The target was a bacterial GYD domain-containing protein, and the nanobody's site on it ran from a helix, through a short loop, into a β-strand.

Target sequence: MATYIILSKLGPHAFETPDGLKGIATLVREKLRKECPKATWVQSYGCMGSYDVVDIVESDDPQQIEKAVMIIRALGRSTTETLLATPWDEFLKAL

Starting nanobody: QVQLVESGGGLVQAGGSLRLSCAASGFDVEDADNHWYRQAPGKEREWVAAILDDDDYIHYADSVKGRFTISRDNAKNTVYLQMNSLKPEDTAVYYCNVRLDEDEGYQKRYWGQGTQVTVSS

Predicted complex (target, then binder):
């Protein structure tokens, strides 16, 4: 089981109204649930700054994360960066 | 409180069949994403199958496609794994698991205690 951090930037025309964003978020969420059964969205954040959305995702299959990223990019009209993450205390213990 | 209790494991000869059951409480199986996982001795736990809250979405690992069938009985609040054409490589502890949605942005997984399946050659 590994942790991934998906950093997303919404495209300039991803939505035109607040209700439009909610609609896209719902569509993307449902598609991810159906297509990525081996991934778990542990937490998601709306952000100020360089990224608009941060998702914390767990999976034991990296291909689930690759698929999730492509769904977010296509249906969410977004760009993404993805980090493989380890809890800090666990990271230190492995040294 | 969410609880999952597996049953139906045991010893079976290669080529045989078993049906595992996962009795659920604290949620309705028809409204949840239900999974089976397995863990062989000395190996990482691996995903086996899923039946999502949409009846049209059933997924299997390649290693079990065509041999295993996941299903649920909403009236009994129970998820099943029918395992046919069993191989020694299927020997593992089998766990049921549920992926539940919270409000926006959260999912959480709950695990059963596991049931042992042993396939002899």

The helix presented R33 and K34, the loop P37 to A39, and the strand T40 to S44. Every structure and binding outcome here was computed, not measured. Numbering is sequential along each chain, and mutations always belong to the nanobody. Each candidate was built from and compared with the reference, the best design so far.

## Candidate 1

D53→N, Y106→T and R109→Q came together. D53 had formed a salt bridge with target R33, while Y106 had hydrogen-bonded to target Q43, and R109 to target T40 and the P37 backbone. The predicted consequence was a large loss of binding. No reliable complex emerged, and no single mutation could be blamed.

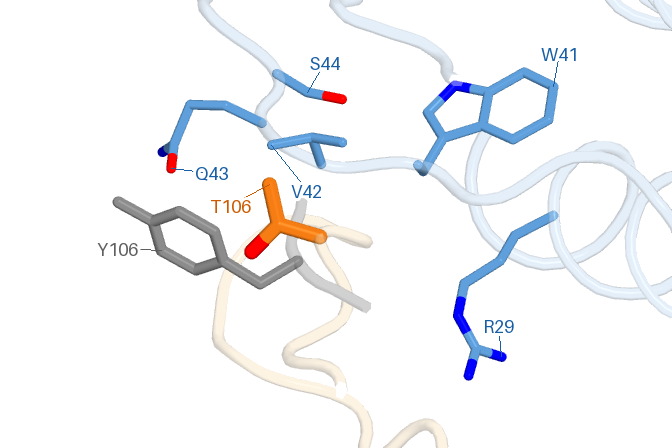
Y106→T near target W41, V42 and Q43, with the old side chain gray, the new one orange and the target blue. Throughout, dashed lines are the polar contacts of just the one model drawn; the text counts only contacts that most of the models share.

## Candidate 2

D33→I removed the charge paired with target R33. R109→Q accompanied it, as did R99→V in CDR3, where arginine had hydrogen-bonded to the target backbone at R33, C36, P37 and A39. This candidate was expected to fall far short of the reference. Its placement was uncertain, plausibly because valine and isoleucine cannot make those polar contacts.

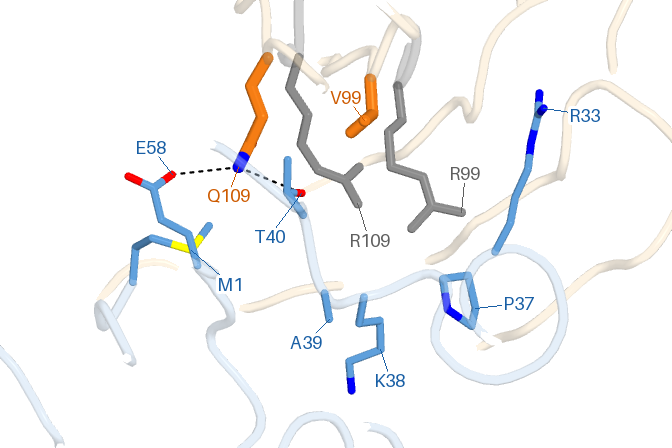
R109→Q and R99→V near target R33, P37 and T40.

## Candidate 3

Y57→W enlarged a ring resting against target K34, R99→A removed the backbone-binding arginine, and D101→R reversed a charge grazing target R29. Predicted binding was severely impaired, with no dependable pose. Lost hydrogen bonds or repulsion from R29 may have contributed.

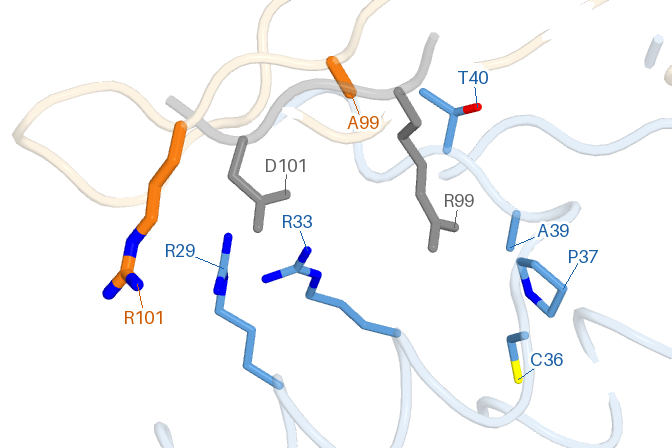
R99→A and D101→R near target R29, R33 and P37.

## Candidate 4

Y57→R alone replaced the CDR2 tyrosine lying against target K34. The computed verdict was detrimental. Arginine kept that contact and gained a salt bridge with target E35, but nanobody H59 lost its hydrogen bond to the K34 backbone. A positive charge beside lysine may have cost more than the bridge returned.

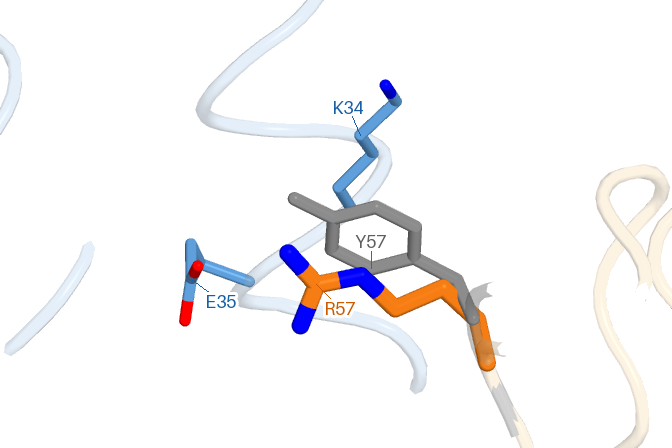
Y57→R beside target K34 and E35.

## Candidate 5

L52→N made a residue touching target K34 polar, and G105→E added an acid where glycine had skimmed target R29 and W41. The modelled grip loosened greatly, leaving no credible pose. Lost nonpolar contact or crowding near the strand were possible causes.

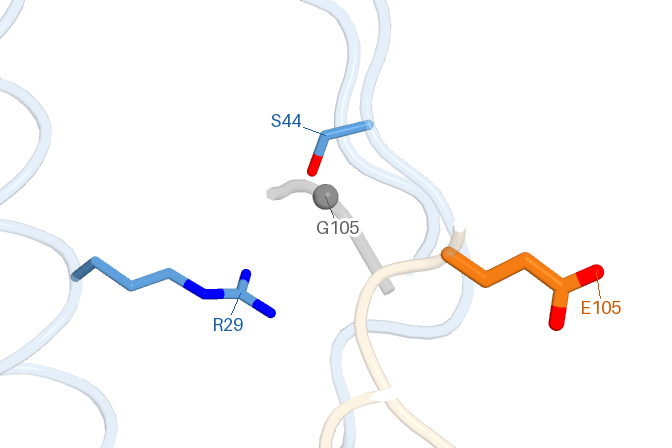
G105→E near target R29 and S44, superimposed on the reference pose.

## Candidate 6

D53→S changed a CDR2 aspartate that had paired with target R33 while lying near the like charge of target E30. The prediction was a gain in binding, and this became the reference. Serine hydrogen-bonded to R33, probably keeping a useful contact while relieving the repulsion.

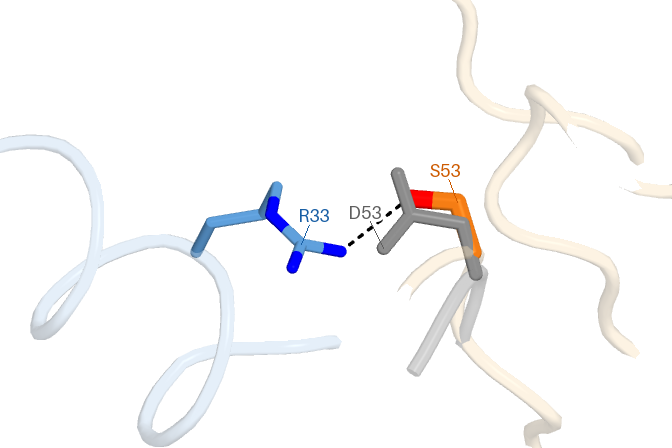
D53→S beside target R33.

## Candidate 7

L52→I and D54→G altered neighbors of target K34, with which D54 had formed a salt bridge. R109→P removed the side chain bonded to target P37 and T40. The candidate was expected to bind far less well than the reference. It could not be placed reliably, perhaps because glycine and proline offered no replacement bonds.

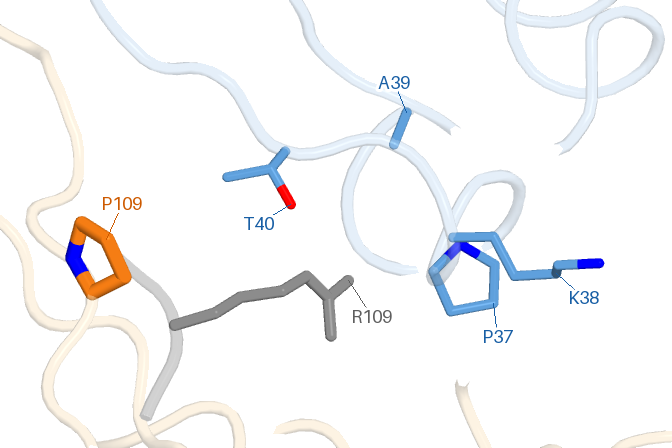
R109→P near target P37 to T40.

## Candidate 8

D33→E lengthened the partner of target R33, while R99→K and R109→P replaced the arginines holding the target loop. Computed binding was greatly impaired, and no convincing complex formed. Conserving charge at 33 and 99 was not enough in this combination.

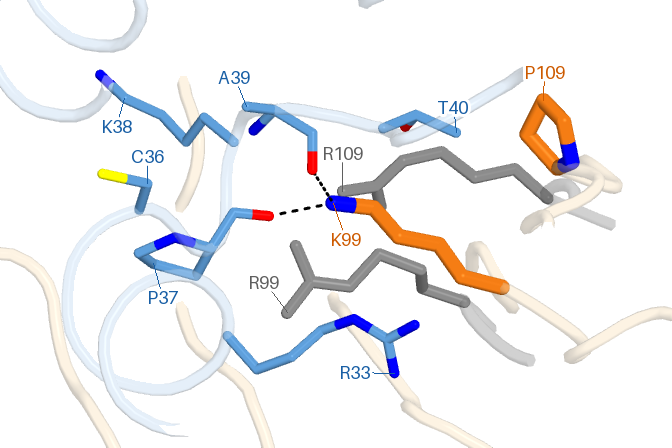
R99→K and R109→P near target R33, P37 and T40.

## Candidate 9

R99→K alone changed the arginine bonded to the target backbone from R33 to A39. The mutation was predicted to be detrimental. Lysine touched T40 but retained only the A39 bond, and nanobody Y57 lost a hydrogen bond to target E35. Since the charge was unchanged, arginine's advantage probably lay in its broad guanidinium group, which can reach several carbonyl oxygens at once.

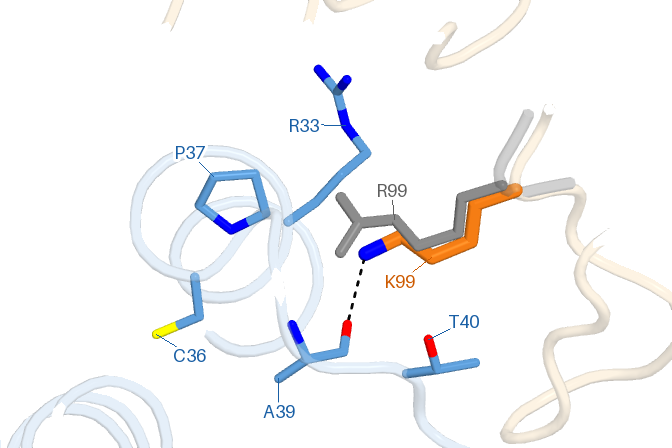
R99→K near target R33, C36, P37 and A39.

## Candidate 10

H59→Y changed a residue contacting target P37 and the K34 backbone, D103→N one without a steady partner, and Y106→R one lying against target V42 and Q43. The predicted grip tightened, and the new reference kept all three. Each position retained its contact pattern, while nanobody R99 settled against target R33 and Y57 lost its bond to target E35. These shifts did not clearly explain the gain.

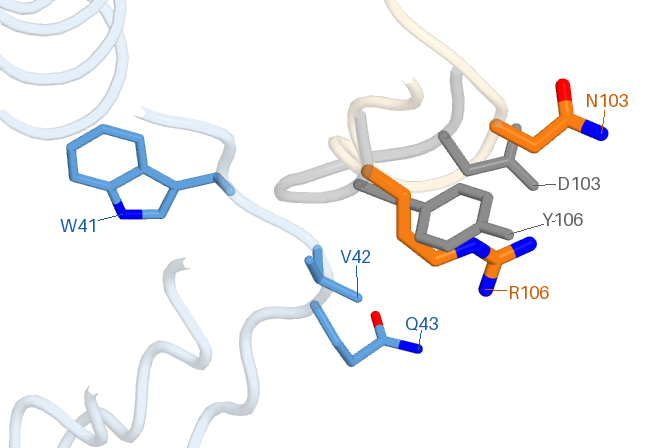
Y106→R and D103→N near target W41, V42 and Q43.

## Candidate 11

Y57→I replaced the ring against target K34, R99→V the backbone-binding arginine, and E102→I a residue with no lasting target contact. A large loss of binding was computed. I57 still touched K34 and I102 remained uninvolved, but V99 merely brushed target T40, and nanobody R109 lost its bond to target P37. Weaker anchoring of the loop was the likeliest cause.

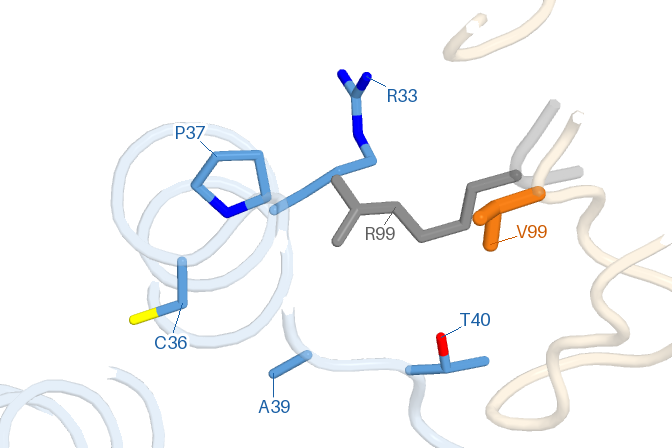
R99→V near target R33, P37 and T40.

## Candidate 12

Y57→I, beside target K34, was paired with G105→A, where the glycine backbone had hydrogen-bonded to target R29. The candidate was expected to surpass the reference, and so replaced it. A105 nestled against target S44 and made a backbone-to-backbone hydrogen bond with it. I57 kept its contact with K34, whose salt bridge passed from nanobody D54 to D55, while R106 no longer rested on target Q43. Better pairing with the strand may have helped, although neither mutation was tested alone.

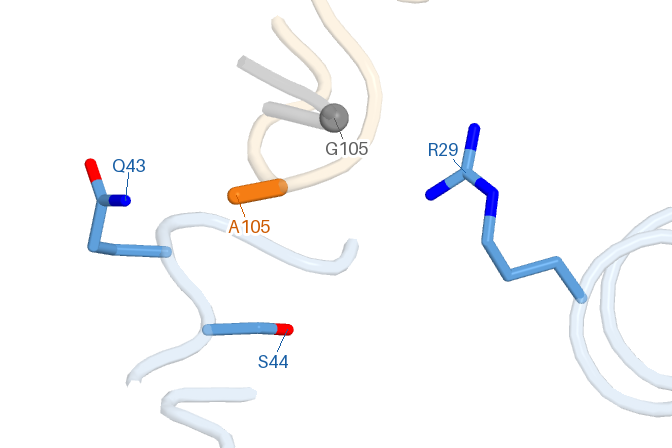
G105→A near target R29, Q43 and S44.

## Candidate 13

R99→S shortened the arginine gripping the target backbone, and E104→S changed a residue whose own backbone had bonded to target R29. Predicted binding was heavily impaired, with no trustworthy pose. Serine was presumably too short to span arginine's partners.

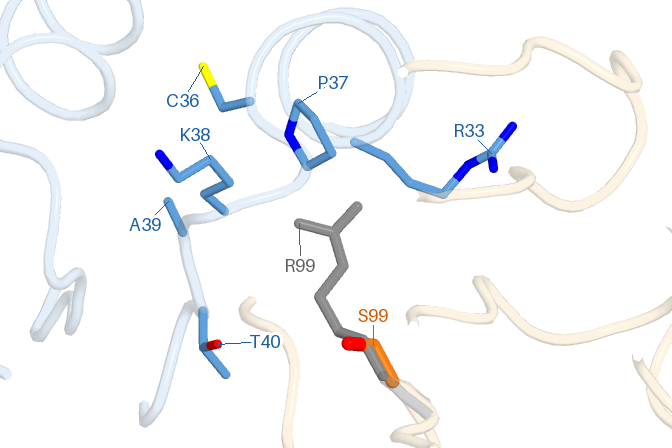
R99→S near target R33, P37 and A39, superimposed on the reference pose.

## Candidate 14

E104→Q neutralized the residue bonded to target R29, and R109→S shortened the one bonded to target P37 and T40. The computed effect was strongly detrimental. Q104 kept its backbone bond, but S109 hardly reached T40. Nanobody R99 gained a bond to target T40 while losing those to R33 and C36, and new salt bridges from nanobody D54 to target R33 and K34 did not compensate. This suggested that R109 helped position R99.

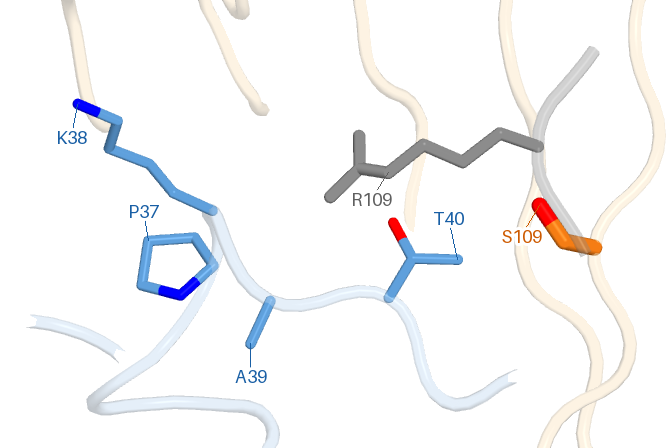
R109→S near target P37 to T40.

## Candidate 15

H35→V altered a CDR1 contact with target P37, Q107→E a residue hydrogen-bonded to the target W41 backbone, and R109→W the partner of target P37 and T40. The predicted grip loosened sharply, and the pose was unresolved. Glutamate cannot donate glutamine's side-chain hydrogen bond, one of several possible causes.

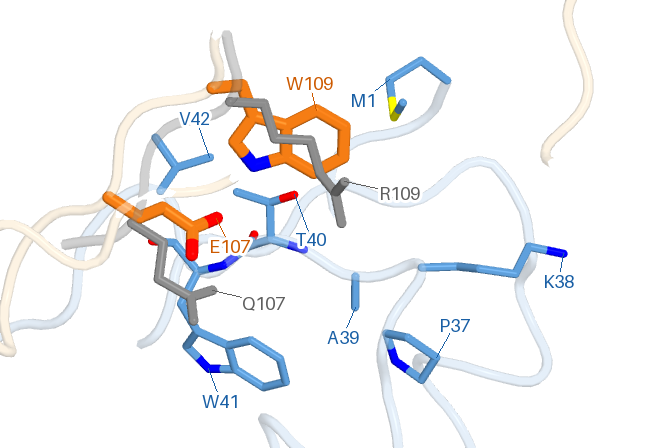
R109→W and Q107→E near target P37, T40 and W41, superimposed on the reference pose.

## Candidate 16

H35→T shrank a residue against target P37, and L52→Y enlarged one against target K34. The result was a large predicted loss. T35 made no steady contact, while Y52 reached both K34 and P37. Nanobody Y59 and R99 lost contacts with P37, although R109 gained a bond to the target A39 backbone. The larger ring may have displaced its neighbors.

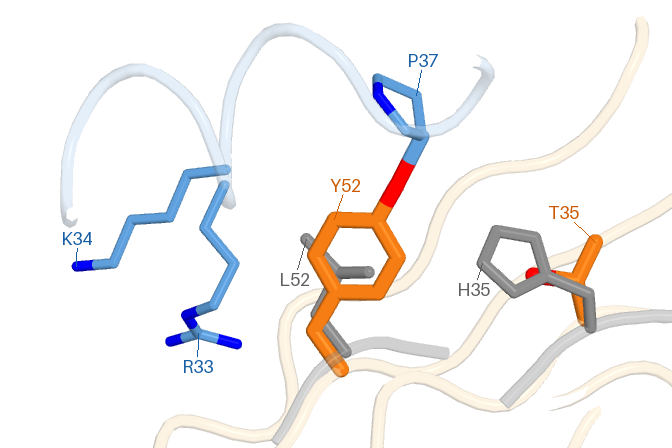
L52→Y and H35→T near target R33, K34 and P37.

## Candidate 17

R99→Y and R109→K replaced both arginines on the target loop, and K108→R changed a residue only glancing target T40. This candidate was expected to trail the reference by far. No firm pose was found, possibly because neither tyrosine nor lysine could reproduce guanidinium's hydrogen bonding.

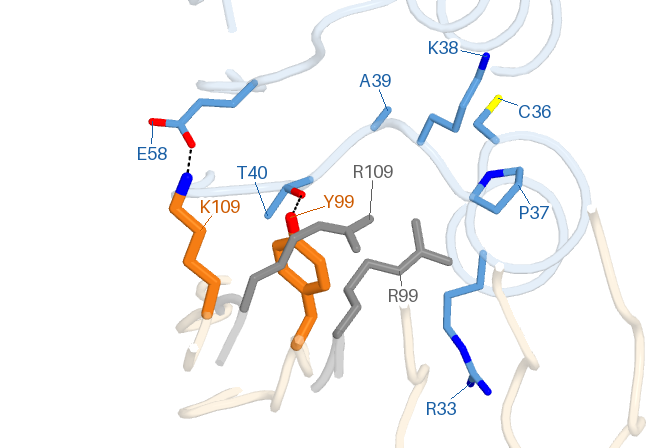
R99→Y and R109→K near target R33, P37 and T40.

## The final design

Candidate 12 was the best overall, carrying D53→S, Y57→I, H59→Y, D103→N, G105→A and Y106→R. It was predicted to bind far better than the starting nanobody, with a confidently modelled interface.

Final sequence: QVQLVESGGGLVQAGGSLRLSCAASGFDVEDADNHWYRQAPGKEREWVAAILSDDDIIYYADSVKGRFTISRDNAKNTVYLQMNSLKPEDTAVYYCNVRLDENEARQKRYWGQGTQVTVSS

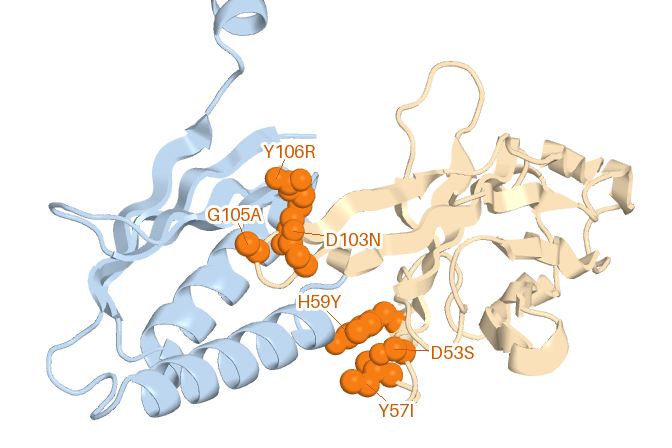
The final complex, with the target pale blue, the nanobody pale orange and changed side chains as orange spheres.

## What the target favored

The predictions favored arginines at nanobody positions 99 and 109, donating hydrogen bonds to the target backbone around P37. Even lysine fell short at 99. Every candidate lacking R109 also fared much worse, although that position was never mutated alone.

Along the target strand, the favored design paired Q107 with W41 and a small A105 with S44, while R106 hydrogen-bonded to Q43. At the helix, its acidic D33, D55 and D101 met target R33, K34 and R29, respectively, but neutral serine was preferred at 53, where aspartate had lain near target E30. Aliphatic L52 and I57 rested against target K34, H35 and Y59 against P37, and framework W47 against K38.

The predictions argued against replacing either anchoring arginine, restoring the acid at 53, placing arginine at 57, or reshaping the packing around target P37. Additional salt bridges did not make up for lost hydrogen bonds to the target backbone.